# Editing a nanobody against a ParE-like toxin

The target is the ParE-like toxin of a type II ParDE toxin-antitoxin system from Sphingobacterium.

Target sequence: MAYTLKLLKRAEDELHHSCEWYDSQKRGLARQFLKELDLQFKFIVKNPELYQIQGQGNLRFSPLKKFPFVVIYWFDEGMKIIYVVSIFHTSREPII

Starting nanobody: EVQLVESGGGLVQAGGSLRLSCVASGIDIKDDPLAWYRQPPGNERDWVATIYEDRTKEADSVKGRFTVSRDNAKNTLYLQMNSLEPEDTATYYCWDPQRIIWGQGTLVTVSS

The two are predicted to dock like this:
Amino acid sequence: MAYTLKLLKRAEDELHHSCEWYDSQKRGLARQFLKELDLQFKFIVKNPELYQIQGQGNLRFSPLKKFPFVVIYWFDEGMKIIYVVSIFHTSREPII
Amino acid sequence: EVQLVESGGGLVQAGGSLRLSCVASGIDIKDDPLAWYRQPPGNERDWVATIYEDRTKEADSVKGRFTVSRDNAKNTLYLQMNSLEPEDTATYYCWDPQRIIWGQGTLVTVSS
Repeated sequence: MAYTLKLLKRAEDELHHSCEWYDSQKRGLARQFLKELDLQFKFIVKNPELYQIQGQGNLRFSPLKKFPFVVIYWFDEGMKIIYVVSIFHTSREPII
Repeated sequence: EVQLVESGGGLVQAGGSLRLSCVASGIDIKDDPLAWYRQPPGNERDWVATIYEDRTKEADSVKGRFTVSRDNAKNTLYLQMNSLEPEDTATYYCWDPQRIIWGQGTLVTVSS
């Protein structure tokens, strides 16, 4: 069964901001970030229930390996949609 | 202040109907994914229904009996519950994943 992955507005804004930041720091770094993020999204789509649910938010956390980010998502099994709620920088205050 | 406030719960006999409301304030919920969950006594929260844009989906356990809907003009999410059964007894919560907020819940008790 193929699942659809959708970025919610917070995650879209965070992605845009993070790519602009990495572009300003070093040539090619944003591309490396996007490549790792894309691979993580594909892994989540294949294994949406692999990552642990936390707290009241019913959210799952999927950390990147080479960048200090966590993909925070809600898996709506009924709709067969994975909603990416946040692409969260780990040095920031947790949103849950 | 951003809030979701559920209402419409109460005591109802098996076979009866209730309509729950979840009023959003401080935010515009138009076209957003929103869901109803329920927490039976002593159990975890279970998914009940989701609405996203024009699409709705209800859990198999409530399919045909419960209908989720949204009124964008009133900024309100609804759950129409028909043919209620004792196992529907739970606290019902609305969930907004975009803002990562739950309502406070509204208790539904279905007596046999």

Every structure and every verdict on binding here is computed, not measured.

## CDR2 and CDR3

What happens with Arg55→Lys in the binder's CDR2, where the arginine rests against the target's Met79?

This design is a better predicted binder than the start and becomes the reference, the best design so far, on which new edits are made. Lys55 only grazes Met79. Elsewhere, binder Tyr52 gains contact with target Lys6, while binder Tyr37 loses its hydrogen bond to target Asn58. These shifts do not clearly explain the gain.

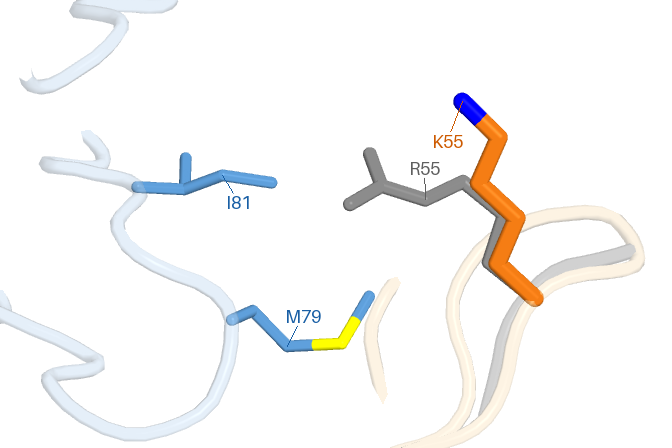
Arg55→Lys, with the old side chain in gray, the new one in orange, and target Met79 and Ile81 in blue. Dashes in these pictures mark polar contacts in a single prediction; the discussion ignores those that don't recur across predictions.

How does the binder respond to Thr56→Val in CDR2 with Pro97→Leu in CDR3? The threonine brushes target Met79, and the proline lies against target Leu8 and Trp74.

The pair is expected to hurt badly, and no reliable bound arrangement emerges. Losing the proline ring may loosen CDR3 over this hydrophobic patch, though the two edits cannot be separated.

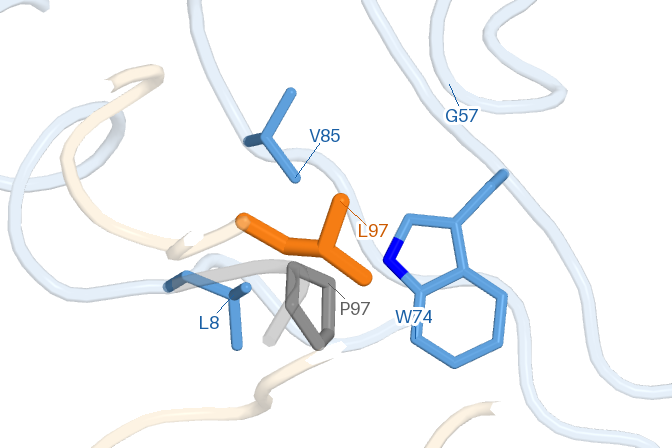
Pro97→Leu beside target Leu8, Trp74 and Val85.

What about Gln98→Met alone, at a CDR3 position that touches target Lys9?

It is a far poorer predicted binder than the reference, with no dependable placement on the toxin. Methionine is about as long as glutamine but lacks its amide, which suggests that this site prefers a polar group.

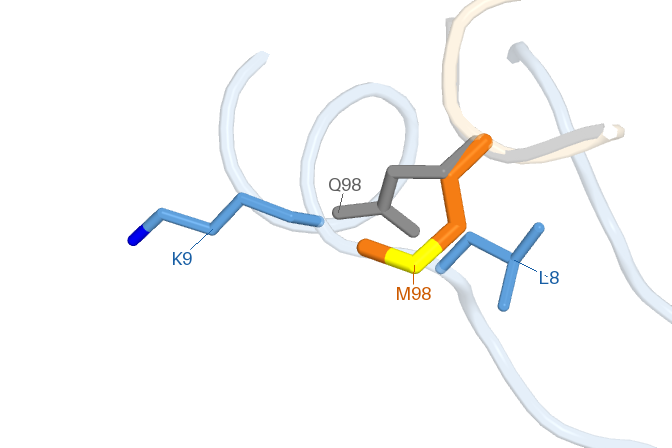
Gln98→Met next to target Leu8 and Lys9.

What follows from Tyr52→Phe with Ile100→Arg? In CDR2 the tyrosine contacts target Lys6, Ile81 and Tyr83, and in CDR3 the isoleucine meets target Arg10, Val85 and Ile95.

The result is a poorer predicted binder. Phe52 keeps Ile81 and Tyr83 but loses Lys6. Arg100 lies against target Leu59 and Ile72, with its positive charge close to Arg10. Repulsion there may outweigh gains elsewhere, including the restored hydrogen bond from binder Tyr37 to target Asn58, although either edit could contribute.

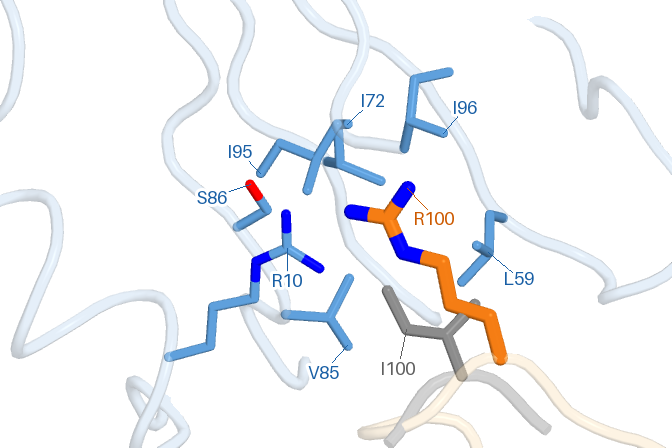
Ile100→Arg among target Arg10, Leu59, Ile72 and Val85.

How do Tyr52→Trp and Lys57→Val fare together in CDR2? The tyrosine touches target Lys6, Ile81 and Tyr83, and the lysine runs along target Gly78 and Met79.

They are expected to hurt greatly. The modelled complex is too uncertain to show new contacts. Tryptophan's larger ring may crowd the target's strands, but the valine could share the blame.

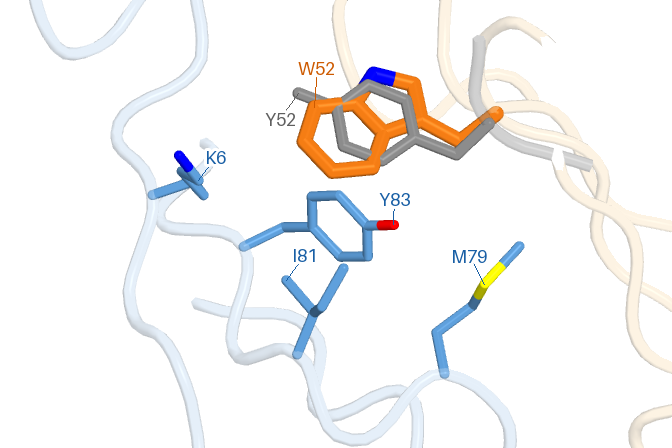
Tyr52→Trp near target Lys6, Ile81 and Tyr83.

What do two valines do, in Thr56→Val and Ile100→Val? The threonine hardly reaches target Met79, while the isoleucine sits against target Arg10, Val85 and Ile95.

This design is a poorer predicted binder. Val56 stays as marginal as the threonine, and Val100 only skims target Arg10, Leu59 and Val85. Looser packing at position 100, now one carbon smaller, is the likelier cause.

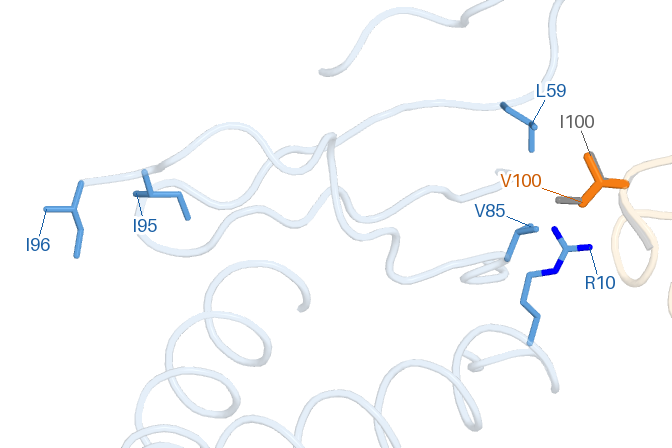
Ile100→Val with target Arg10, Leu59, Val85 and Ile95.

## CDR1 and the target's Tyr83

What is the effect of Pro33→Leu, where the binder's proline leans on target Tyr83?

A much poorer predicted binder results, with no well-defined position on the target. Proline offers a compact ring to its aromatic neighbor and restricts the backbone, so leucine may spoil the fit, the shape of CDR1, or both.

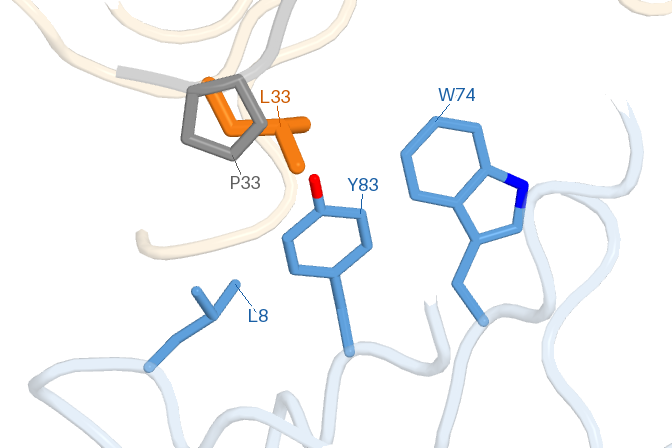
Pro33→Leu beside target Leu8, Trp74 and Tyr83.

## Around the target's Lys9, Arg10 and Trp74

What comes of Asp54→Gly with Gln98→Glu? The aspartate in CDR2 has no lasting target contact, and the glutamine touches target Lys9.

The pair is expected to help, and both edits join Lys55 in the reference. Gly54 also has no lasting contact. Glu98 still touches Lys9 and adds hydrogen bonds to the backbone of target Lys9 and Arg10. A carboxylate suits the exposed backbone NH groups at the start of a helix, which plausibly explains the gain, though glycine may also ease the CDR2 turn.

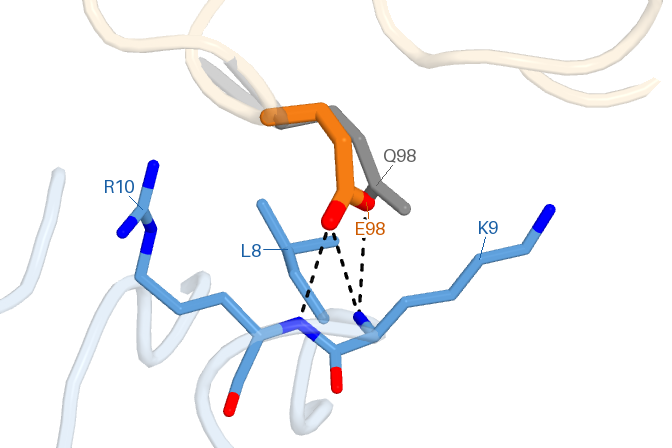
Gln98→Glu alongside target Leu8, Lys9 and Arg10.

How does Ile100→Arg fare alone on this reference, replacing the side chain that meets target Arg10, Val85 and Ile95?

It is expected to hurt severely, and no trustworthy complex is modelled. Here the loss belongs to one edit. The arginine probably disrupts hydrophobic packing and brings a like charge near Arg10, as in the earlier design containing it.

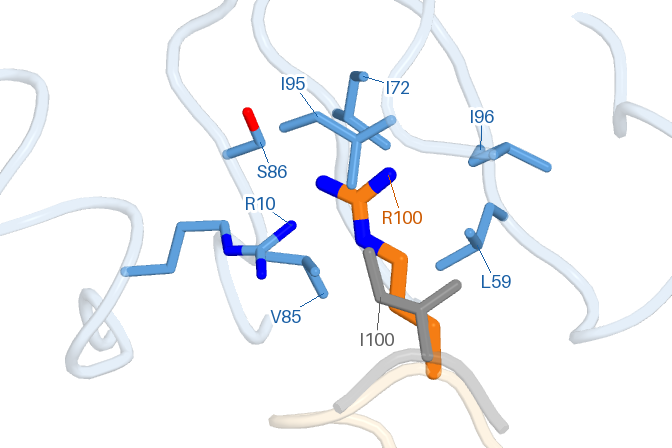
Ile100→Arg near target Arg10, Val85 and Ile95.

What if Thr50→Tyr accompanies Ile100→Val? The CDR2 threonine hydrogen-bonds to target Asp76 and touches both it and Met79, while the isoleucine contacts target Arg10, Val85 and Ile95.

The design is a far poorer predicted binder, and its placement is uncertain. A bulky ring may not fit where threonine sits, and the valine may add to the cost by thinning the packing.

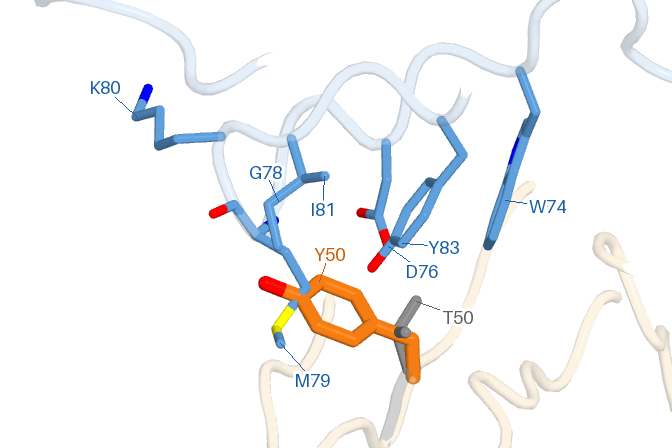
Thr50→Tyr laid onto the reference's pose, near target Trp74, Asp76 and Met79.

What does Pro97→Val change, given that the proline rests on target Leu8 and Trp74?

It makes a poorer predicted binder. Val97 keeps Trp74 but trades Leu8 for target Tyr83. Binder Trp47 and Thr50 gain contact with Trp74, while binder Tyr52 loses target Lys6. Since valine is similar in size and also hydrophobic, proline's particular shape or rigidity seems to matter.

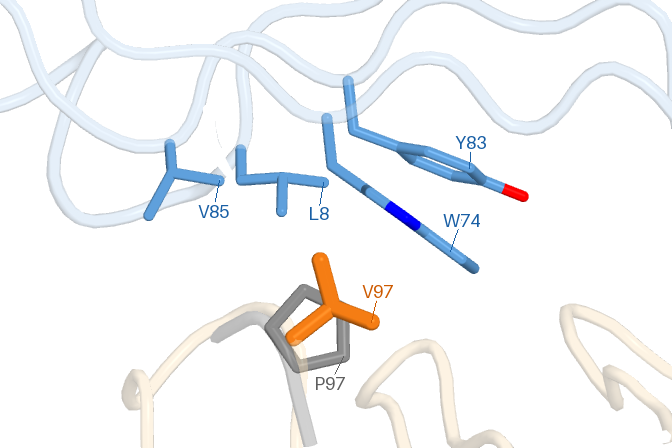
Pro97→Val among target Leu8, Trp74 and Tyr83.

And Pro97→Lys with Arg99→Ile? The proline contacts target Leu8 and Trp74, whereas the CDR3 arginine only brushes target Arg10.

Together they are expected to hurt a great deal, leaving no credible bound structure. A flexible, charged lysine is probably ill suited to the proline's hydrophobic site, though the isoleucine's share is unknown.

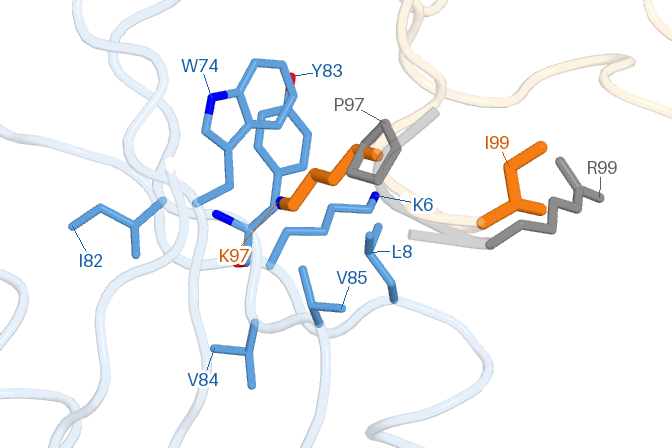
Pro97→Lys and Arg99→Ile laid onto the reference's pose, with target Leu8, Trp74 and Tyr83.

How do neighboring tyrosines behave, in Glu98→Tyr and Arg99→Tyr? The glutamate hydrogen-bonds to the backbone of target Lys9 and Arg10, and the binder's arginine lightly touches Arg10.

This is a much poorer predicted binder than the reference, and its contacts cannot be read reliably. Losing the carboxylate is a likely cause, and two large rings may also be hard to accommodate.

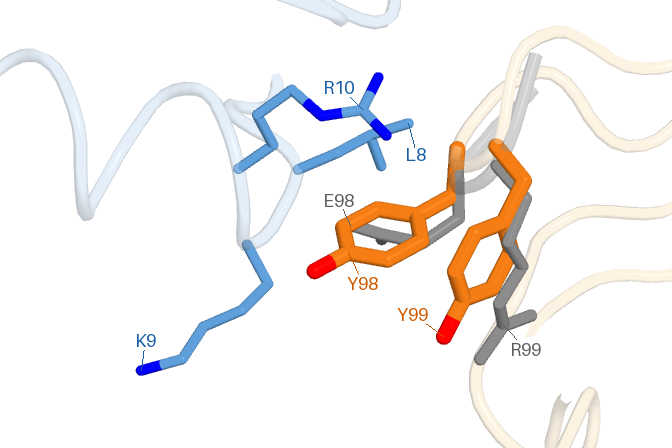
Glu98→Tyr and Arg99→Tyr beside target Leu8, Lys9 and Arg10.

## The target's Lys6 to Arg10 stretch and Met79

What results from Tyr52→Asp with Lys57→Ile? The tyrosine lies against target Lys6, Ile81 and Tyr83, and the lysine against target Gly78 and Met79.

The design is a better predicted binder, so both edits enter the reference. Asp52 forms a salt bridge with Lys6 and a hydrogen bond to Tyr83, which it still rests against. Ile57 contacts Met79. Binder Thr50 loses its hold on target Asp76 and Met79, and binder Trp47 gains contact with both. Charge pairing at position 52 and a hydrophobic match at 57 could each contribute.

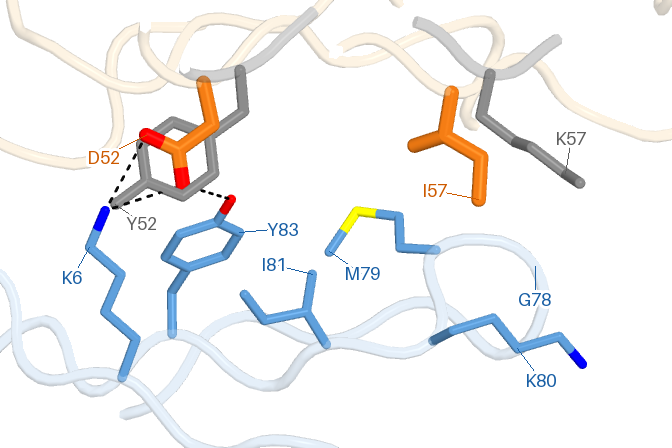
Tyr52→Asp and Lys57→Ile with target Lys6, Met79 and Tyr83.

What happens when Pro97→Val is paired with Glu98→Trp? The proline meets target Leu8 and Trp74, and the glutamate hydrogen-bonds to target Lys9 and Arg10.

The combination is expected to hurt sharply, and the binder has no convincing placement. Val97 is already unfavorable alone in an earlier design, and removing the adjacent carboxylate probably compounds the damage.

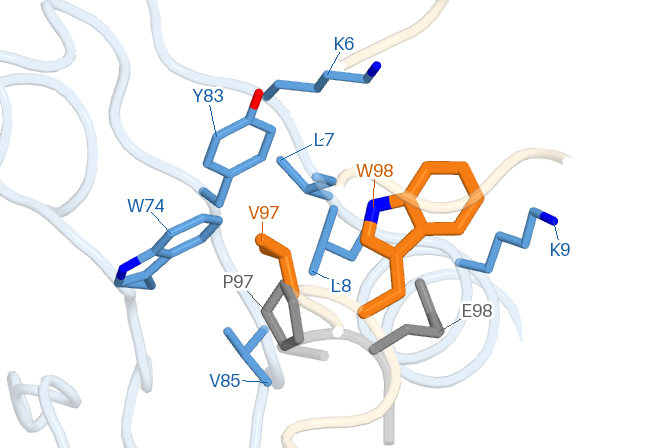
Pro97→Val and Glu98→Trp laid onto the reference's pose, near target Leu8, Lys9 and Trp74.

What if Glu98→Trp comes with Arg99→Thr instead? The glutamate holds the backbone of target Lys9 and Arg10, while the binder's arginine only grazes Arg10.

This makes a poorer predicted binder than the reference. Trp98 lies against target Arg10 and Val85 without the glutamate's hydrogen bonds, and Thr99 has no steady contact. Among other shifts, binder Ile100 gains a backbone hydrogen bond with target Gly57 but loses Val85, and binder Ile57 loses target Met79. The new contacts apparently do not repay those lost.

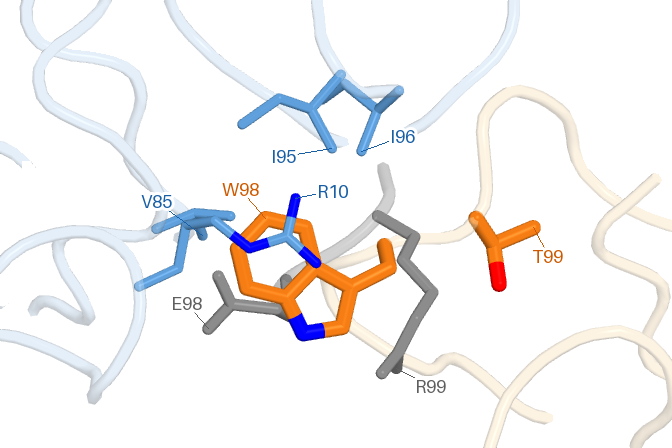
Glu98→Trp and Arg99→Thr near target Arg10 and Val85, with the reference laid onto the new pose.

How does the binder take Asp52→Tyr with Ile57→Arg? The aspartate pairs with target Lys6 and hydrogen-bonds to target Tyr83, and the isoleucine touches target Met79.

A far poorer predicted binder results, with no reliable complex. Tyrosine cannot keep the salt bridge, but earlier references tolerate it, so the arginine or the combination probably accounts for part of so large a loss.

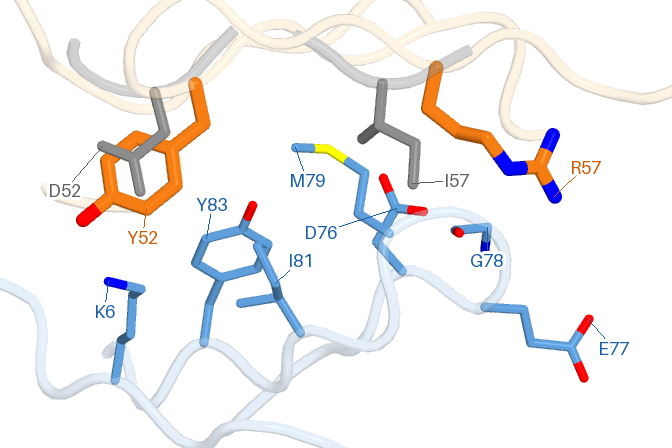
Asp52→Tyr and Ile57→Arg beside target Lys6, Met79 and Tyr83.

## The whole interface

The best design overall carries Tyr52→Asp, Asp54→Gly, Arg55→Lys, Lys57→Ile and Gln98→Glu. It is a far better predicted binder than the start, and its interface is modelled with confidence.

Final nanobody: EVQLVESGGGLVQAGGSLRLSCVASGIDIKDDPLAWYRQPPGNERDWVATIDEGKTIEADSVKGRFTVSRDNAKNTLYLQMNSLEPEDTATYYCWDPERIIWGQGTLVTVSS

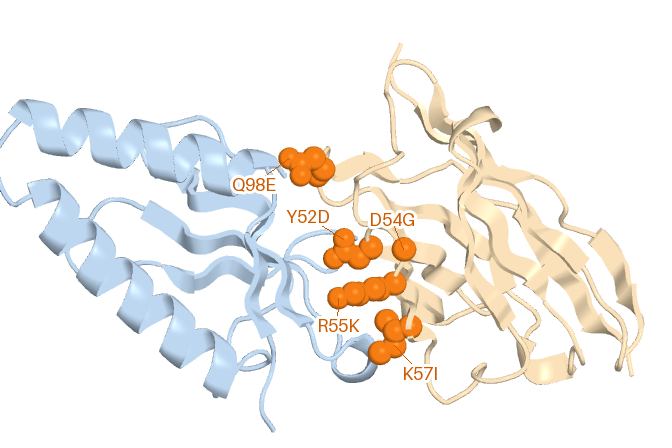
The final complex, with the target in pale blue, the binder in pale orange, and side chains that differ from the start as orange spheres.

What does this target want from a binder?

The predictions favor a closely fitted hydrophobic center. Binder Pro33 and Pro97 cover target Leu8, Trp74 and Tyr83 between them, and binder Ile100 meets target Val85 and Ile95. The binder's Ala35, Tyr37 and Trp95 also engage Trp74, and its Trp47 lies over target Asp76, Gly78 and Met79, though no edit tests these four positions.

Around that center, they favor acidic side chains with specific partners: binder Asp52 for target Lys6 and Tyr83, and binder Glu98 for the backbone of target Lys9 and Arg10. Each arrives with a companion edit, Ile57 and Gly54 respectively, so neither has sole credit. Lysine is preferred to arginine at binder position 55, for no evident structural reason.

The predictions disfavor the replacements tried for either proline, methionine at binder position 98, and arginine at 100. On the weaker evidence of paired edits, they also argue against shrinking Ile100, putting arginine at 57, or adding bulk with tyrosine at 50, tryptophan at 52 or an aromatic ring at 98.